# Minibinder mutations at the interface with an Erwiniaceae CdiI protein

The target was a CdiI immunity protein domain-containing protein from Erwiniaceae.

Target sequence: MHNQQLNHLMGAYFNQDYYLSGETIEEVMQTYLDCEASDTIQALIEECAEFVKKVDAENVFYELYRYDFKPERWGLTSVAFLKLISGLASAFLSKGGINQ

Starting minibinder: NPSEKSVELMIEMIANLADFAKKNYGVDEDEFEEILEEAIEEVEKEIPVGSSPPGLQRFITLVAIALFDAILKISDKKKKQ

The predicted pose of the binder on its target:
């Protein structure tokens, strides 16, 4: 129900205009991870974990974010997308939060 | 070179997931290699028979997703023990 960090990620980083720039999911995520505080990133990970547990996660994701980002354009389900960004964020935090 | 950078980022993610799994769940190198092999096999099953394989970037992305999912399932199993 509370998707504060996902709403921020989708609206500020994955919006359709940003998508049209030709950046990949992992490039957008790298920008997010470099710009946000560790506690924000941890909260995103927790939100993704709760979201993928929803019985109707695919439909809920589509209804919330269809105007920002469409994972199917990348050949991903919404659950696969959430697992990808959660994995990228978890790996980033494990390495101490700074990668070049 | 967006596709080159994307591949580098995904390879780095996979390497970082090895450290993540070791630090958080005690997954050693041999166990991680088994999980990675299973993730690769899972992704390969999704390629239609007779089709060209996906490009390197897409393949690595799908493997990373399957790998992370498998690591989380191991975490759940270890918590129950």
């Amino acid at each position: 129900m509370h998707n504060q960090q996902l709403n921020h990620l989708m609206g500020a980083y994955f919006n359709q205009d940003y998508y049209l720039s030709g950046e990949t999911i992992e490039e957008v995520m790298q920008t997010y991870l470099d710009c946000e505080a560790s506690d924000t990133i941890q909260a995103l990970i927790e939100e993704c974990a709760e979201f993928v547990k929803k019985v109707d996660a695919e439909n809920v994701f589509y209804e919330l974010y269809r105007y920002d980002f469409k994972p199917e354009r990348w050949g991903l389900t919404s659950v696969a997308f959430l697992k990808l960004i959660s994995g990228l964020a978890s790996a980033f935090l494990s390495k101490g939060g700074i990668n070049q | 070179n967006p596709s080159e950078k994307s591949v580098e980022l995904m390879i780095e993610m996979i390497a970082n997931l090895a450290d993540f799994a070791k630090k958080n769940y005690g997954v050693d190198e041999d166990e991680f290699e088994e999980i990675l092999e299973e993730a690769i096999e899972e992704v390969e099953k999704e390629i239609p028979v007779g089709s060209s394989p996906p490009g390197l970037q897409r393949f690595i992305t799908l493997v990373a997703i399957a790998l992370f999912d498998a690591i989380l399932k191991i975490s759940d199993k270890k918590k129950k023990q």

All structures and binding outcomes described here were predicted by computation, and none was measured.

## Binder helix 3 at target A80 and L84

The first design carried I65Y in binder helix 3, where isoleucine had packed against target A80 and L84. It ranked far worse than the starting sequence, which remained the working design, meaning the best so far and the basis for the next mutation. No reliable bound arrangement was predicted. Tyrosine's long, rigid ring was probably too bulky for a spot so close to the target helix.

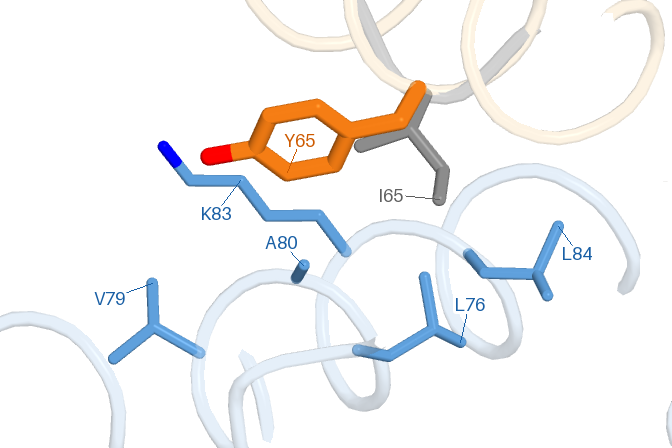
I65Y, overlaid on the earlier design's pose near target A80, K83 and L84, with the old side chain gray, the new one orange and target residues blue. Only one of the repeated predictions is pictured each time, with dashes for its possible hydrogen bonds; a bond that most other predictions lack is treated as absent in the text.

I65M replaced the same isoleucine, against target A80 and L84, with a flexible hydrophobic side chain. The predicted effect was strongly negative, and the binder could not be placed with confidence. Hydrophobicity alone thus seemed insufficient here, and the compact, branched shape of isoleucine may have mattered as well.

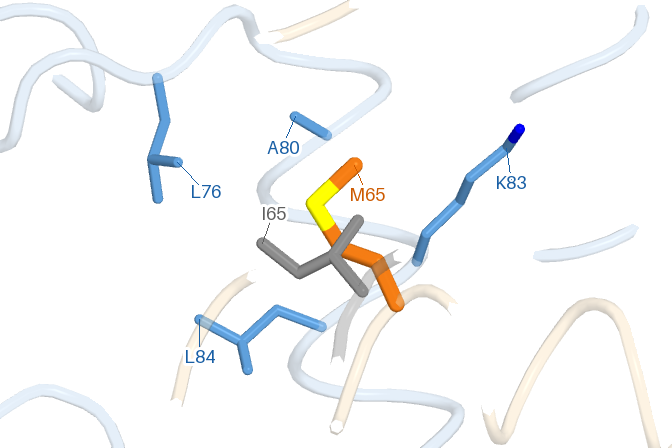
I65M beside target L76, A80, K83 and L84.

## The start of binder helix 1

V7I added a methylene group to a helix 1 valine that had no consistent contact with the target. This design ranked better and became the working design. I7 made no lasting target contact either, so the interface did not explain the gain. Improved packing within the binder was one possible cause.

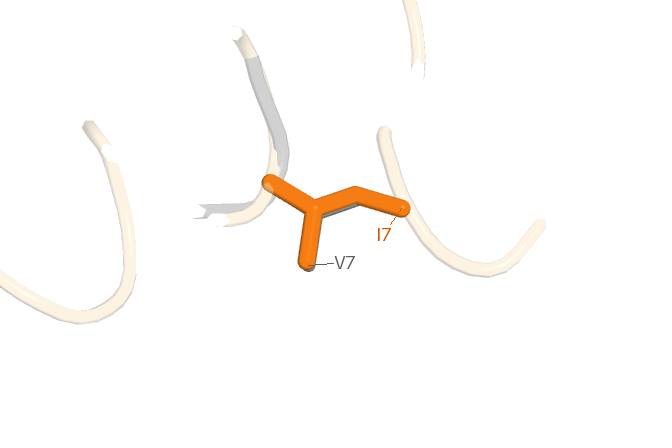
V7I, with no target residue near enough to be drawn.

K5Y exchanged a helix 1 lysine, which had rested against target E27, for an aromatic residue. The mutation was expected to hurt badly and was not kept. The prediction gave no dependable complex. Although no salt bridge had been seen for K5, its positive charge and flexibility may have suited this acidic patch better than a neutral ring did.

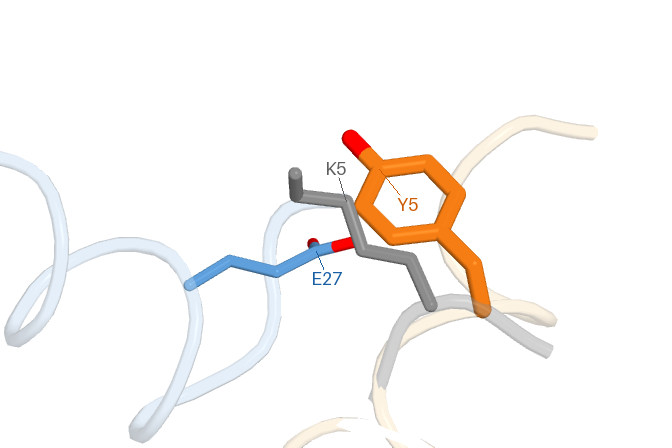
K5Y near target E27, with the variant overlaid on the earlier design's pose.

## Binder helix 3 at target G87 and E26

F68E placed an acid in helix 3 where phenylalanine had lain across target S86, G87 and S90. The design ranked far below the working design, and its binding mode was left uncertain. Glycine and serine leave a shallow surface that a flat ring can cover closely. Glutamate probably covered less of it, and its charge would have been costly to remove from water.

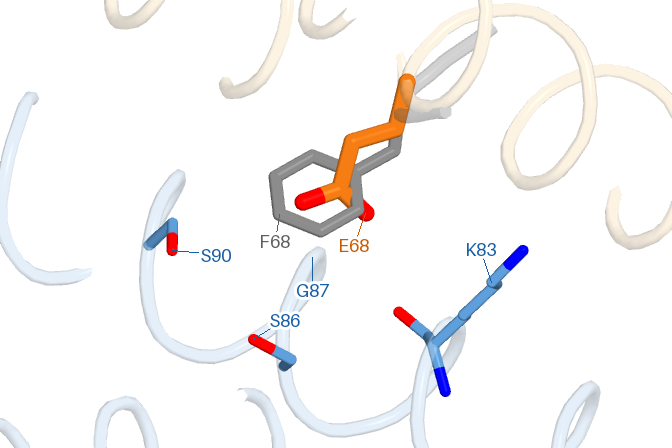
F68E, overlaid on the earlier design's pose beside target K83, S86, G87 and S90.

Q57R altered a glutamine earlier in helix 3 that had formed a hydrogen bond with target E26. The predicted effect was positive, and the working design now carried V7I/Q57R. R57 formed a salt bridge with E26 and packed against target T24 and W74, while binder I65 gained contact with target K83. Arginine likely suited the site because it offered both a complementary charge and enough length to reach the neighboring residues.

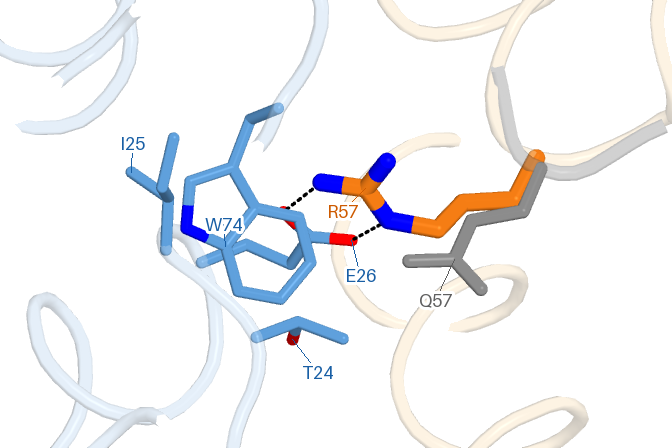
Q57R among target T24, I25, E26 and W74.

## Binder helix 1 and the loop beyond it

M13L changed a methionine in the middle of helix 1 that had packed against target L84, G87 and L88. Despite the similar chemistry, this mutation was expected to hurt substantially, and it was dropped. L13 reached only L88. Further along the helix, binder N16 and L17 lost contact with target A91, and binder F20 lost its backbone hydrogen bond to target S94. The shorter, branched leucine may have fitted poorly over G87 and shifted the rest of the helix.

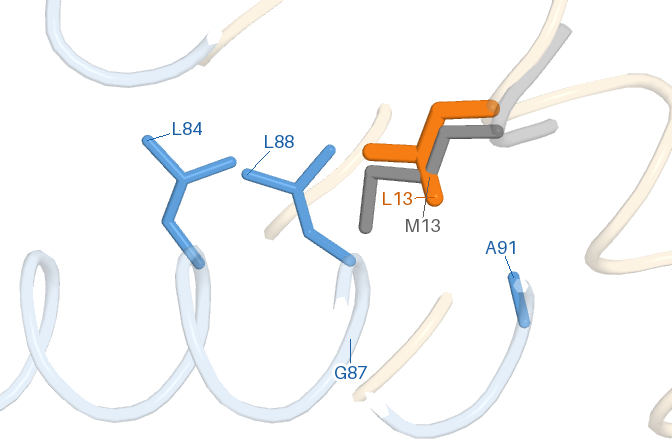
M13L facing target L84, G87, L88 and A91.

N16D introduced a negative charge one helical turn later, where asparagine had contacted target A91 and K95. The ranking was essentially unchanged, so the working design kept N16. Aspartate preserved the packing and added a salt bridge with K95. An ion pair exposed to water often contributes little, which may explain why the added interaction brought no predicted benefit.

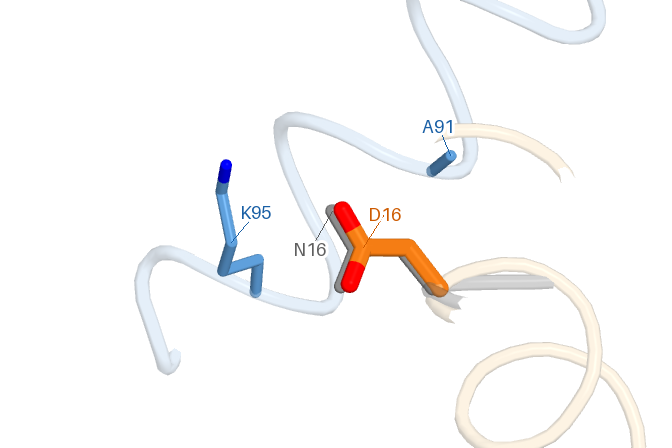
N16D next to target A91 and K95.

V27L enlarged a valine in the binder loop after helix 1, a residue without any persistent target contact. The predicted effect was neutral, and the mutation was not carried forward. L27 also stayed clear of the target, suggesting that this loop position could accept a slightly larger hydrophobic residue without disturbing the interface.

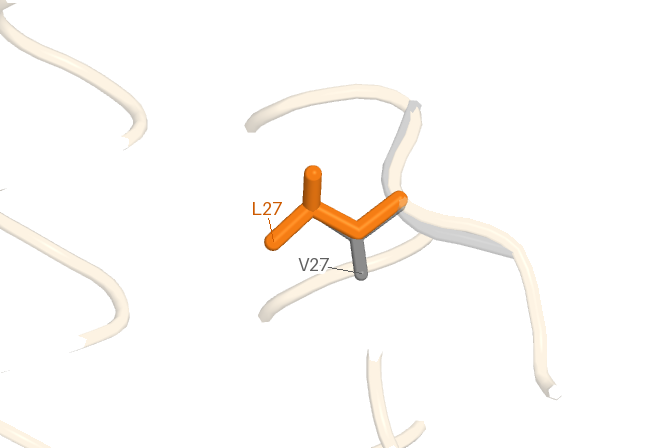
V27L in the binder loop, with no target residue close enough to appear.

## The surface around target E26 and L84

M10K put a positive charge in helix 1 where methionine had packed against target E26 and L84. This design ranked much worse than the working design. No convincing bound pose emerged. Lysine could in principle have paired with E26, but it probably brought its charge into a sheltered site beside L84 that favored a nonpolar side chain.

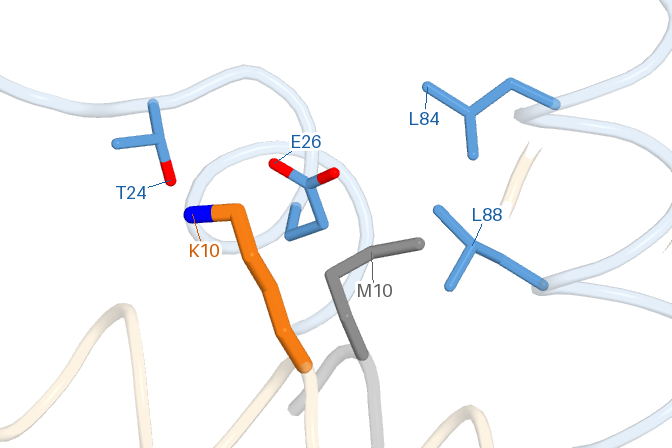
M10K near target T24, E26, L84 and L88.

M10T replaced that methionine, between target E26 and L84, with a short polar residue. Here too the predicted effect was strongly negative. T10 formed a hydrogen bond with E26, as did binder T61, but position 10 no longer reached L84 and binder S6 stopped packing against E26. The new hydrogen bonds apparently could not make up for the hydrophobic packing that a long side chain had supplied.

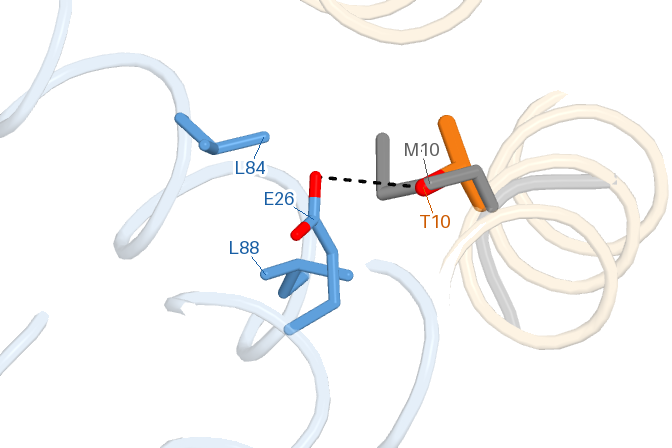
M10T with target E26, L84 and L88.

R57Y substituted tyrosine for the helix 3 arginine, which had formed a salt bridge with target E26 and contacted T24 and W74. The mutation was expected to hurt, and R57 was retained. Y57 packed against E26 and made a hydrogen bond to it, but did not engage T24 or W74. Since both glutamine and tyrosine ranked below arginine, a neutral hydrogen bond appeared less useful here than a charge pair with wider packing.

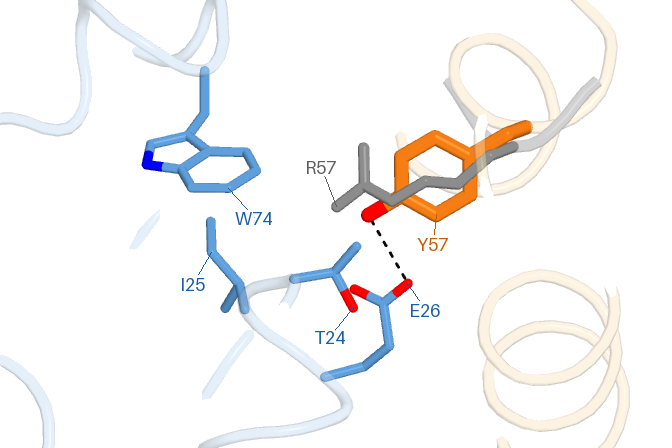
R57Y beside target T24, I25, E26 and W74.

I65V shortened by one carbon the helix 3 isoleucine that now packed against target A80, K83 and L84. The design ranked worse, though without the steep decline seen for tyrosine and methionine. V65 touched the same target residues, so the contacts alone did not account for the loss. Valine probably kept the right branched shape while filling the space less completely.

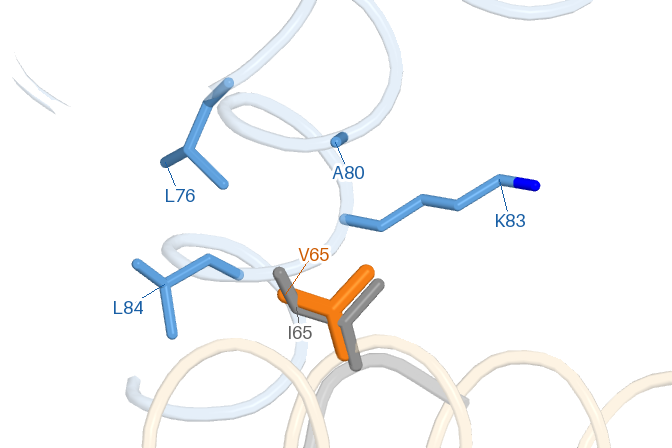
I65V facing target L76, A80, K83 and L84.

L9N made a helix 1 position polar where leucine had lain against target E26, E27 and Q30. Its predicted effect was large and negative. The binder had no trustworthy placement on the target. Although these target residues are polar, their side chains have hydrocarbon stems that leucine could cover. Asparagine likely lost that packing, and its low helix propensity may have added to the cost.

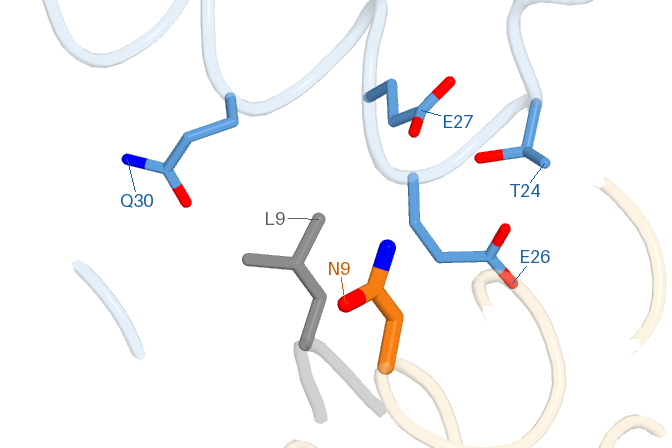
L9N near target T24, E26, E27 and Q30.

M10R tested arginine in place of the helix 1 methionine that contacted target E26 and L84. The mutation was expected to hurt severely, and the working design stayed as it was. As with lysine, the prediction did not settle on a credible complex. Together, the three substitutions suggested that position 10 needed a long nonpolar side chain, even with an acidic target residue next to it.

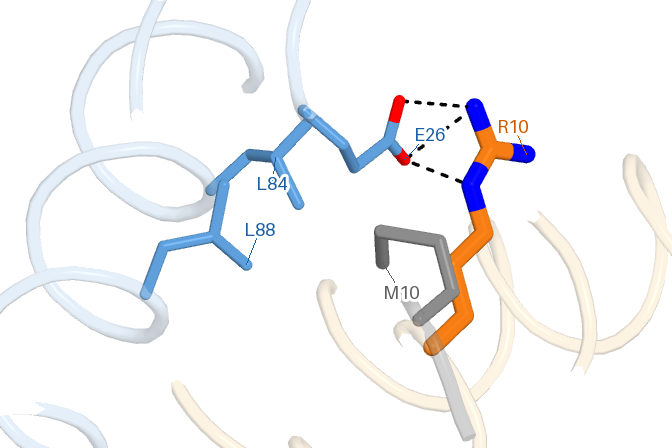
M10R beside target E26, L84 and L88.

## Contacts near target K95, E27 and G87

E12Y replaced a helix 1 glutamate that formed a salt bridge with target K95 in the working design. This design ranked far worse and was set aside. Y12 lost the ion pair and only grazed target I98. The lost charge pairing was a plausible cause, although poor accommodation of the ring could also have contributed, given that adding a salt bridge to K95 through N16D had made little difference.

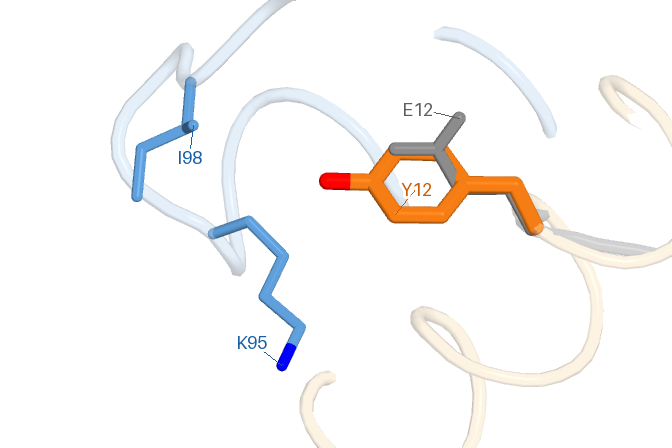
E12Y with target K95 and I98.

P2Q changed the proline at the beginning of helix 1, which had made only a glancing contact with target E27. The design ranked about level with the working design, so proline was kept. Q2 packed against E27 and formed hydrogen bonds with it and with the backbone of target G22. These contacts at the edge of the interface may simply have replaced similar interactions with water.

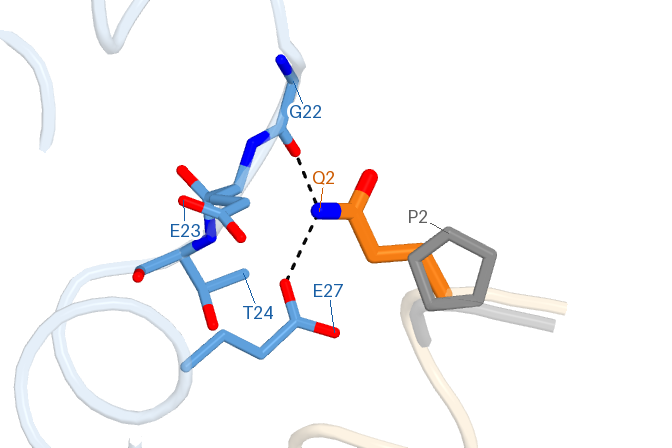
P2Q near target G22, E23, T24 and E27.

F68D put a short acidic side chain in place of the helix 3 ring that covered target S86, G87 and S90. The predicted effect was sharply negative, and the mutation was not adopted. The bound arrangement could not be predicted reliably. The agreement with F68E supported the inference that this surface favored broad nonpolar coverage, and that nearby target K83 could not compensate for its loss by attracting an acid.

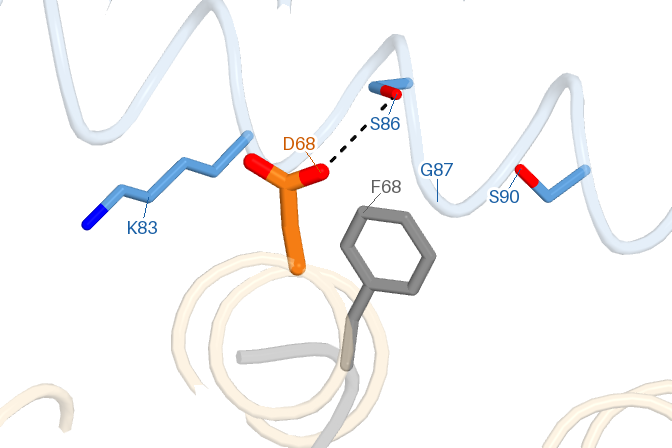
F68D beside target K83, S86, G87 and S90.

## The overall best design

The best design carried V7I/Q57R. It ranked far better than the starting minibinder, and its interface was predicted with confidence.

Final minibinder: NPSEKSIELMIEMIANLADFAKKNYGVDEDEFEEILEEAIEEVEKEIPVGSSPPGLRRFITLVAIALFDAILKISDKKKKQ

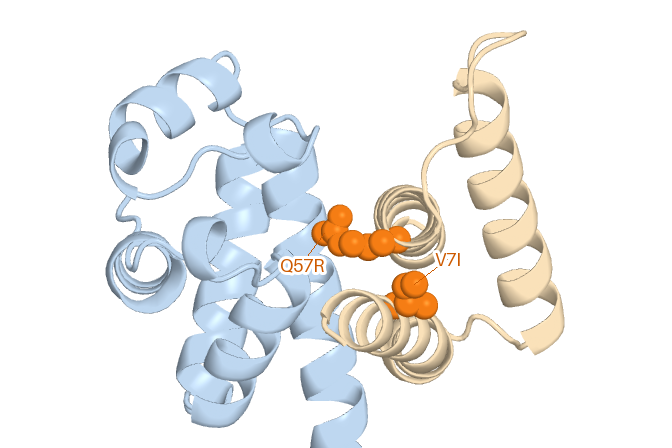
The whole final complex, with the target pale blue, the binder pale orange and the side chains that differ from the start shown as orange spheres.

## What this target favored in a binder

The predictions favored close, mostly nonpolar packing by binder helices 1 and 3 along the target helix running from A80 to K95. This meant a long nonpolar methionine at position 10 against target E26 and L84, a flexible methionine at 13 over target L84, G87 and L88, and a branched isoleucine at 65 against target A80, K83 and L84. Binder F68 supplied a flat ring over target G87 and the nearby serines, while binder L9 covered target E26, E27 and Q30.

Around this core, the predictions favored complementary charges: binder R57 paired with target E26, binder E12 with target K95, and binder K5 beside target E27. Other modelled contacts, including binder S6 with target T24 and E26, binder R58 with the backbone of target W74 and G75, and binder D69 with target K83, were not tested by mutation. Isoleucine was preferred to valine at binder position 7, without any steady target contact.

The changes to avoid, on these predictions, were polar or charged residues at binder positions 9 and 10, acids at 68, and tyrosine at 5, 12, 57 or 65. Even conservative exchanges at 13 and 65 were expected to hurt, which pointed to a need for the right shape as well as hydrophobicity. Extra polar contacts at positions 2 and 16 were tolerated but brought no predicted gain.